# Substitutions in a minibinder against a hemerythrin-like protein

The target was a hemerythrin-like domain-containing protein from Actinomycetota.

Target sequence: MCSYCGCKDIDLIGRYMDEHEQLVNELGILRRACDKQDLDAVQAACAHLAGLMQPHFDSEERSLFAVLREDEDFTEHVDDLCAEHGDLWGLFDAVKQGDFGGYKAFEDRLRVHMDREDNGLFPAAAVSLDGPSWERIMELA

Starting binder sequence: MSIKSKFIRFSLYIARNYGDPEFAREFNAFMLAYPEMDKEEALEELKELLERAKNIKDPEDREDVEEFLREVIKELEEEIKRR

Backbone model:
Amino acid sequence: MCSYCGCKDIDLIGRYMDEHEQLVNELGILRRACDKQDLDAVQAACAHLAGLMQPHFDSEERSLFAVLREDEDFTEHVDDLCAEHGDLWGLFDAVKQGDFGGYKAFEDRLRVHMDREDNGLFPAAAVSLDGPSWERIMELA
Amino acid sequence: MSIKSKFIRFSLYIARNYGDPEFAREFNAFMLAYPEMDKEEALEELKELLERAKNIKDPEDREDVEEFLREVIKELEEEIKRR
Repeated sequence: MCSYCGCKDIDLIGRYMDEHEQLVNELGILRRACDKQDLDAVQAACAHLAGLMQPHFDSEERSLFAVLREDEDFTEHVDDLCAEHGDLWGLFDAVKQGDFGGYKAFEDRLRVHMDREDNGLFPAAAVSLDGPSWERIMELA
Repeated sequence: MSIKSKFIRFSLYIARNYGDPEFAREFNAFMLAYPEMDKEEALEELKELLERAKNIKDPEDREDVEEFLREVIKELEEEIKRR
């Protein structure tokens, strides 16, 4: 039995992984708009993508990351993930402003970032955090 | 440092530093199941992961992963001896 499916059963982890799938779907829309060099389509896709990214990153930072940062096993990794959020916004803004060739770097970096969470932070958090910690995280999420 | 903390730090390290998502998923499945395993089961799973680590393409990454796995295998064998 795959215990990886077990970490997805934690409500917040499952929510964040679903949000990652929504981001992946939106990346496809943005890629096609960039390939067509269709500025109006690019800006519409970027508006929708930002509407997903902003609340997703904000929720992680104020809740899961804030609590995990208190644990020395996680502090450096969480700080790196927070910095990646800032880097991703920079790459995103360049595409939104018409640097359509920058889409590949943005997509690659976002996919790597989500993979580090799905296959690193989330399983490790599931192993490390107890029920009261998850209750505190859910209240802040 | 406890073996649980070693697993957590290792999971975070391989996710951050090594581009082998398949191995990361396999290790994480082990890590999530570990609290419910007896130590002999865990030892067998770790040895299987060590065999799978041989497929890691980057030689430095492969050596780092194998070294970690050998370390925790040895630690667990010593714990079994102490029972």

All structures and binding outcomes here were computed predictions, not measurements.

## 1. A24→I

A24→I, in binder helix 2, made the design more likely to bind, by the model, and this candidate became the parent. Like alanine, isoleucine only grazed target N119, so the benefit may have been indirect. Binder L12 gained contact with target G120, binder R16 moved a salt bridge from target E76 to E84, and binder I8 lost target V127.

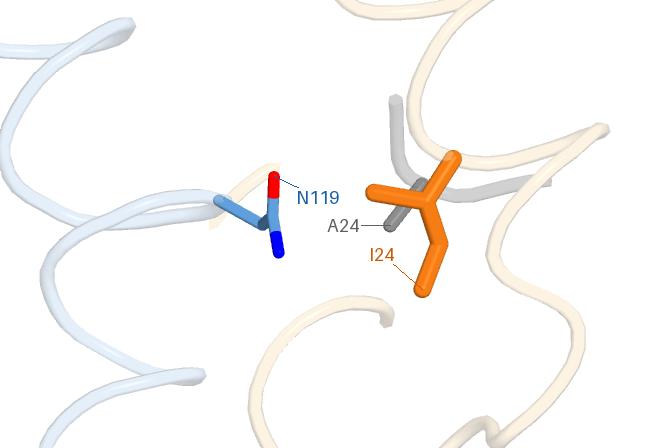
A24→I beside target N119, with the old side chain in gray, the new one in orange and the target residue in blue. Dashes in these pictures mark polar contacts in a single prediction; a bond that most other predictions lack is treated as absent in the text.

## 2. R16→K

The predicted effect of R16→K, in helix 1, was neutral, and the parent stayed. Lysine kept the salt bridge to target D80 but lost the one to E84 and the backbone hydrogen bond to target R116. It also avoided arginine's close approach to the positive charge of R116, which may have offset those losses.

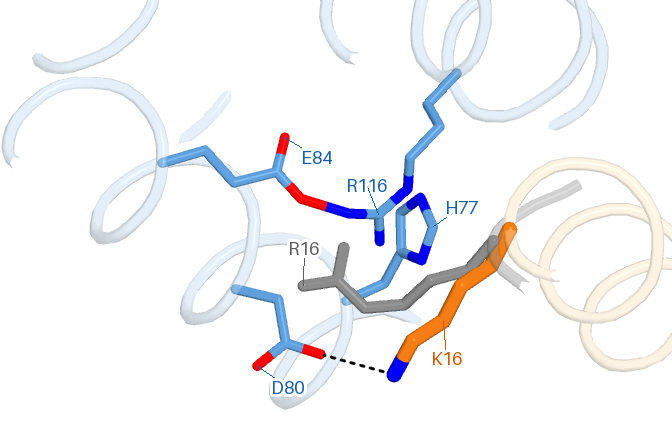
R16→K with target H77, D80, E84 and R116.

## 3. S5→R/N28→D

With S5→R/N28→D, the model rated binding less likely, and the pair was dropped. In helix 1, arginine replaced serine's hydrogen bond to target D73 with salt bridges to D71 and D73. In helix 2, aspartate still lay against target P123 but lacked the amide with which asparagine had hydrogen-bonded to the target N119 backbone. That loss may have outweighed the new charge pairs, though neither substitution was tested alone.

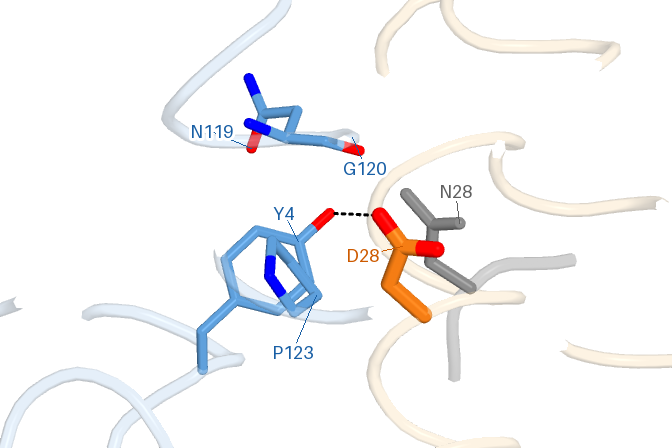
N28→D with target Y4, N119, G120 and P123.

## 4. L12→V/I24→M

L12→V/I24→M had a strongly negative predicted effect and was discarded. The candidate could not be placed reliably on the target. In the parent, L12 reached from helix 1 into a largely hydrophobic patch formed by target F74, H77, G120, L121 and A124. Shorter, branched valine may have filled it poorly, although the methionine could also have contributed.

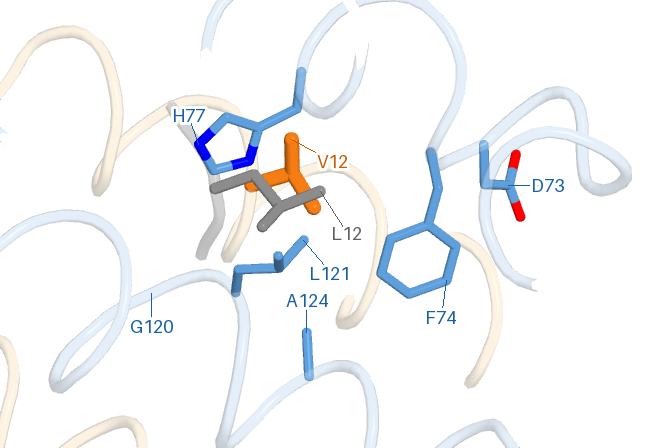
L12→V with target F74, H77, G120, L121 and A124.

## 5. R16→H

R16→H left the modelled likelihood of binding about the same, so the parent was retained. Histidine gave up the salt bridges to target D80 and E84, rested against target H77 and R116, and hydrogen-bonded to the latter. Those bridges therefore appeared replaceable.

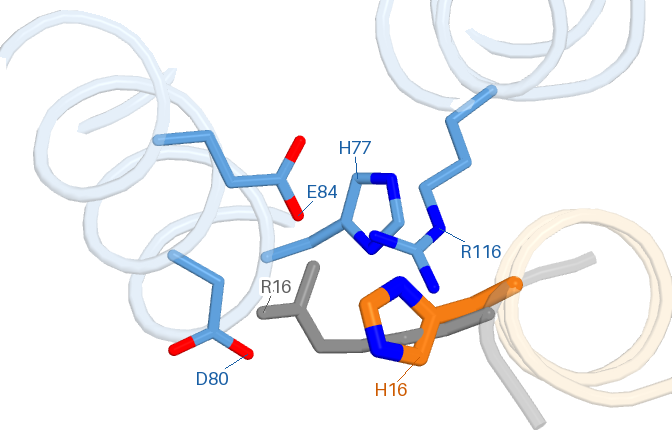
R16→H with target H77, D80, E84 and R116.

## 6. R9→P/R16→L

The helix 1 pair R9→P/R16→L was far less likely to bind, by the model, and was not kept. No dependable complex emerged. Both arginines had formed salt bridges with the target, which neither replacement could do. Proline also lacks a backbone NH and may have disrupted the helix, but the effects could not be separated.

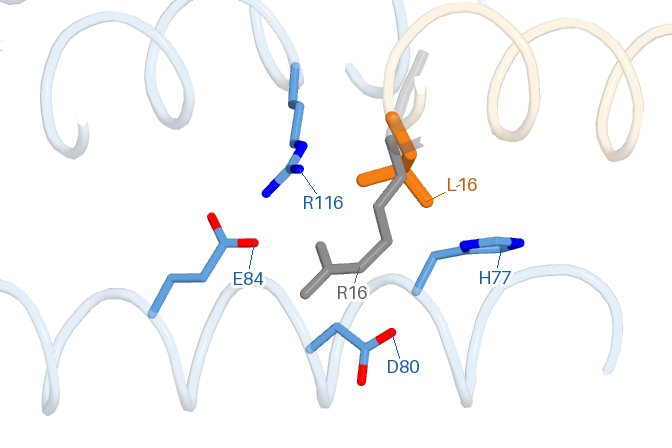
R16→L with target H77, D80, E84 and R116.

## 7. R9→K

For R9→K, the predicted effect was strongly negative, and the parent stood. Lysine still touched target D73 but no longer formed a salt bridge with it, and binder R16 lost its backbone hydrogen bond to target R116. Positive charge alone seemed insufficient: pairing with D73 may have required arginine's reach and broad guanidinium group.

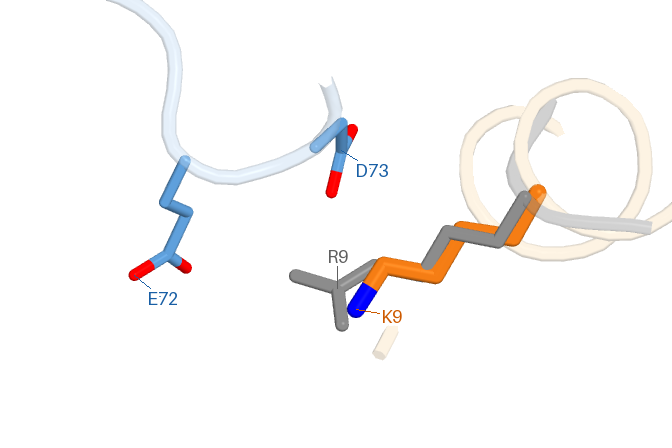
R9→K with target E72 and D73.

## 8. A15→S

A15→S, in helix 1, had a positive predicted effect and was carried forward. Both side chains lay at the fringe of target R116, N119 and G120. A small hydroxyl may suit this polar edge, but no new hydrogen bond appeared, and the contacts did not explain the gain.

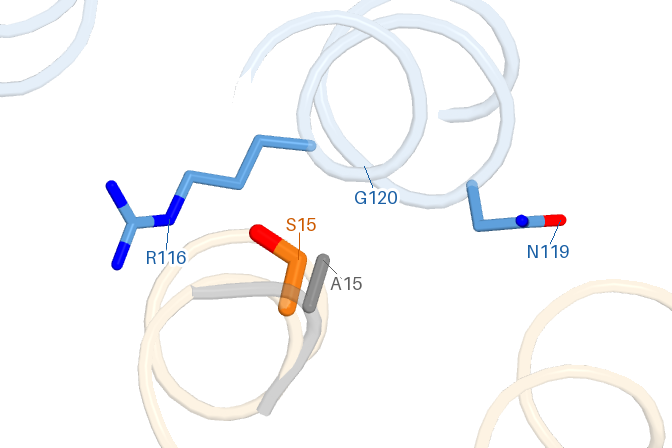
A15→S with target R116, N119 and G120.

## 9. L12→F/Y13→N

By the model, L12→F/Y13→N made binding much less likely, and the candidate was set aside. Phenylalanine kept leucine's partners and added target G120, while asparagine lost tyrosine's faint contact with target H77. Further along helix 1, binder R16 lost interactions with target D80, E84 and R116. The bulkier ring may have shifted the helix, or the tyrosine may have mattered more than its contacts suggested.

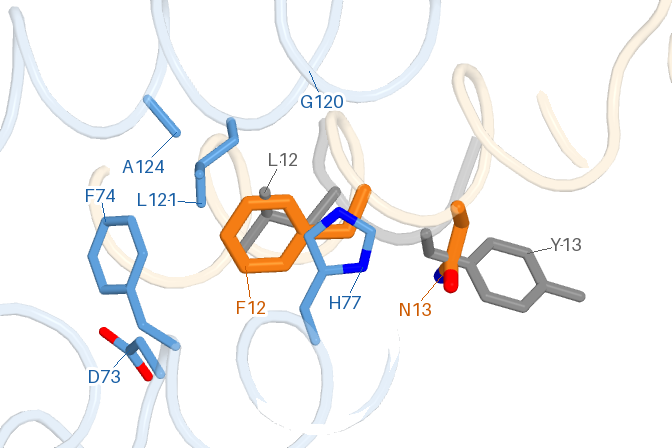
L12→F/Y13→N with target F74, H77, G120, L121 and A124.

## 10. L12→M

The predicted effect of L12→M was negative, so leucine stayed. Methionine met the same target residues, F74, H77, L121 and A124, leaving no lost contact to account for the result. Its more flexible chain may have fitted the patch less snugly.

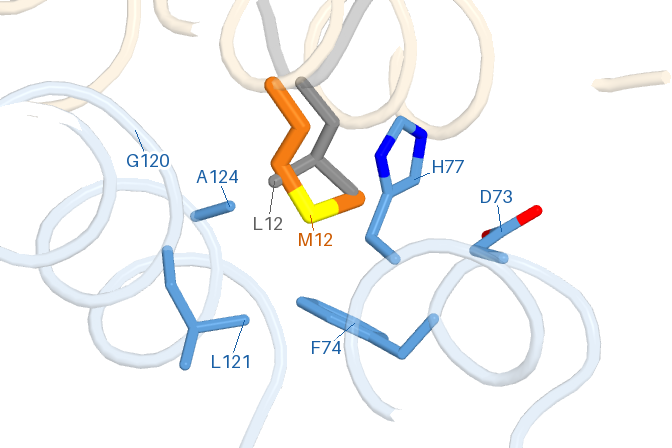
L12→M with target F74, H77, L121 and A124.

## 11. I8→M

I8→M, in helix 1, gave a candidate far less likely to bind, by the model, and was rejected. Isoleucine had leaned on target F74, and methionine reached D73 and A124 as well. However, binder K4 and S5 lost their hydrogen bonds to target V127 and D73, respectively, and binder L12 lost target L121. The longer side chain seemed to gain contacts at its neighbours' expense.

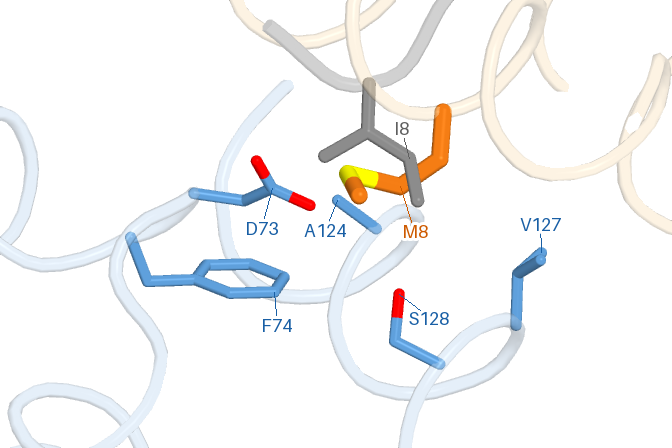
I8→M with target D73, F74, A124, V127 and S128.

## 12. A33→Y

A33→Y was neutral in its predicted effect and was not adopted. Neither residue at this helix 2 position made lasting contact with the target, which probably explained why the added ring mattered little.

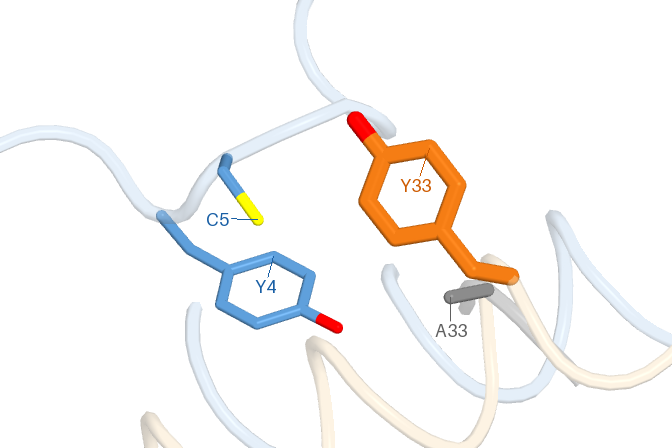
A33→Y with target Y4 and C5.

## 13. L32→N

After L32→N, in helix 2, the model found binding less likely, and the parent remained. Leucine had nestled against target P123 and V127, whereas asparagine only brushed target C5, G6 and V127. A polar amide was probably a poor cover for this nonpolar surface.

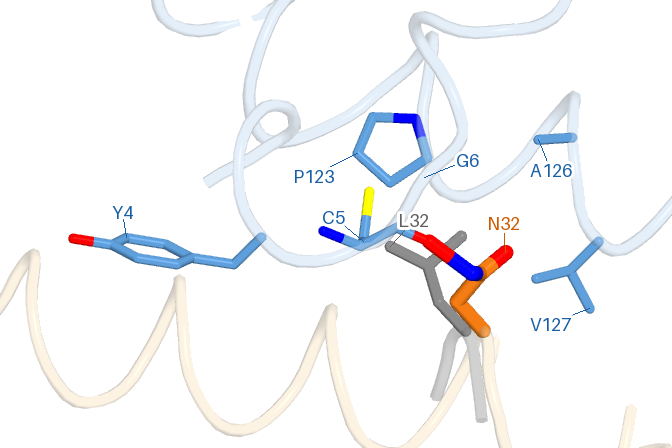
L32→N with target C5, G6, P123 and V127.

## 14. S11→R

S11→R, in helix 1, had a large negative predicted effect and was dropped. Serine had sat just within reach of target G120, and with arginine no convincing bound arrangement was found. There may have been too little room for a long, charged side chain so near the target backbone.

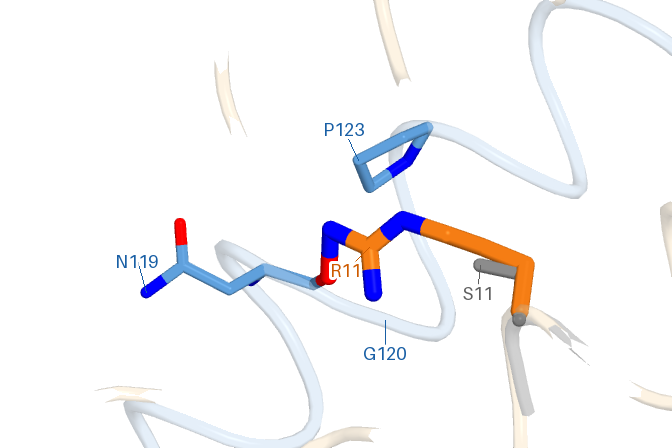
S11→R with target N119, G120 and P123.

## 15. M31→L/D64→E

The candidate carrying M31→L/D64→E was more likely to bind, by the model, and became the parent. In helix 2, methionine had touched target P123, A124 and V127. Leucine kept only V127, but binder I8 now reached target A124 and V127, suggesting that the hydrophobic side chains fitted together better. Binder position 64, in helix 4, made no steady target contact before or after, though neither substitution could be credited alone.

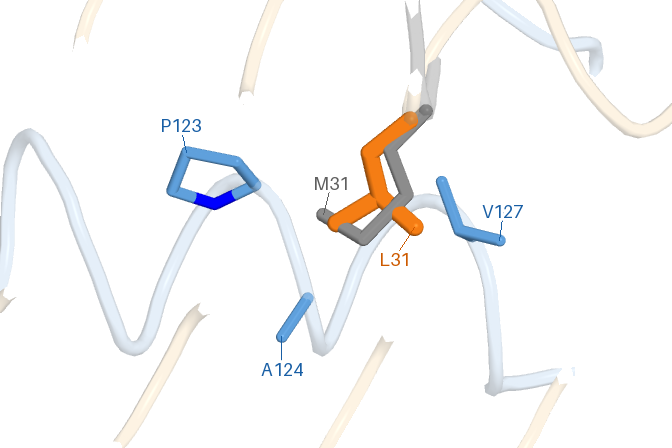
M31→L with target P123, A124 and V127.

## 16. L12→R

The predicted effect of L12→R was sharply negative, leaving the parent in place. Arginine stayed against target H77 but left F74, L121 and A124, forming salt bridges with target E76 and D80 instead. Binder I8 also lost target V127. The new charge pairs apparently could not make up for the lost hydrophobic packing.

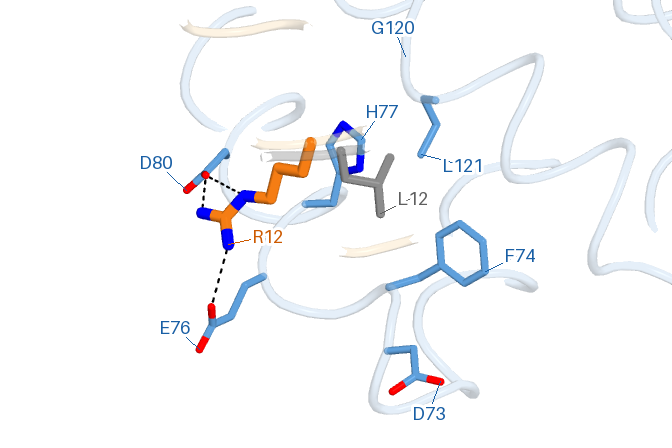
L12→R with target F74, E76, H77, D80 and L121.

## 17. S11→V/R25→D

S11→V/R25→D made binding less likely, by the model, and was not carried forward. Valine added only glancing contacts with target N119 and A124. In helix 2, aspartate skimmed target N119, where arginine had made no steady contact. Binder R16 lost its salt bridge to target E84 and its backbone hydrogen bond to target R116. Crowding by valine or the charge reversal could have been responsible, but the contacts did not settle which.

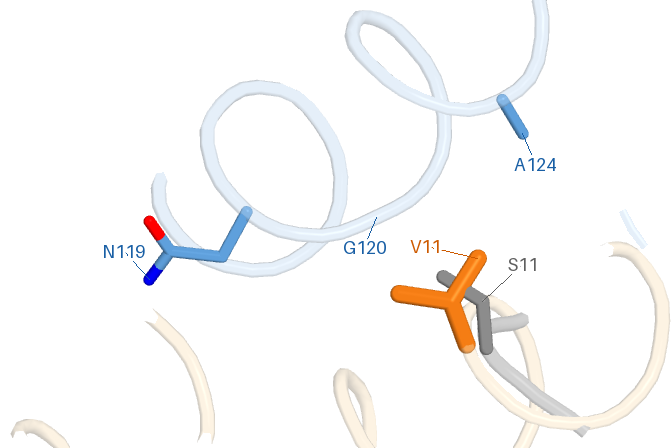
S11→V with target N119, G120 and A124.

## Final design

The best design carried A15→S/A24→I/M31→L/D64→E. By the model, it was far more likely to bind than the starting design, and its interface was predicted with confidence.

Final binder sequence: MSIKSKFIRFSLYISRNYGDPEFIREFNAFLLAYPEMDKEEALEELKELLERAKNIKDPEDREEVEEFLREVIKELEEEIKRR

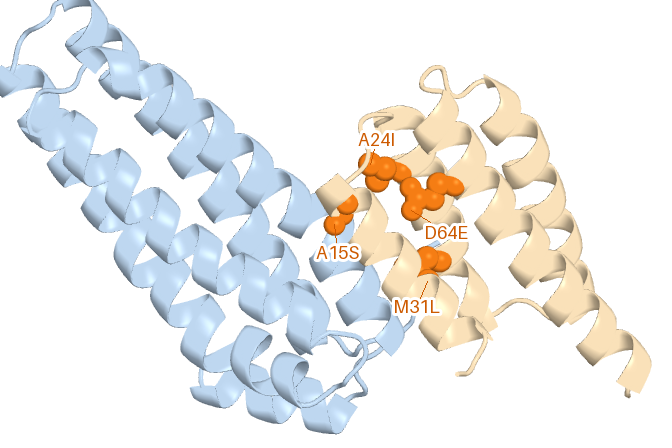
The final complex, with the target in pale blue, the binder in pale orange and the side chains that differ from the start as orange spheres.

## What the predictions favored

The predictions favored closely fitted aliphatic side chains at the centre of the interface. Binder L12 covered target F74, H77, L121 and A124, while binder I8 met target F74, A124 and V127. Even methionine was unfavorable at either position. From helix 2, binder L31 and L32 extended this cover over target V127, with L32 also reaching P123.

Polar contacts surrounded that centre. Binder position 9 favored arginine over lysine for pairing with target D73. Binder S5 also hydrogen-bonded to D73, and binder K4 and N28 bonded to the target backbone at V127 and N119, although none of these three was varied alone. Binder position 16 tolerated arginine, lysine or histidine. At the rim, serine at 15 and isoleucine at 24 were each preferred to alanine.

The changes to avoid in the binder, by these predictions, were arginine at 11 or 12, a polar replacement such as asparagine at 32, and probably proline within helix 1. Added contacts or salt bridges did not help when they came at the expense of the hydrophobic centre or the hydrogen bonds around it.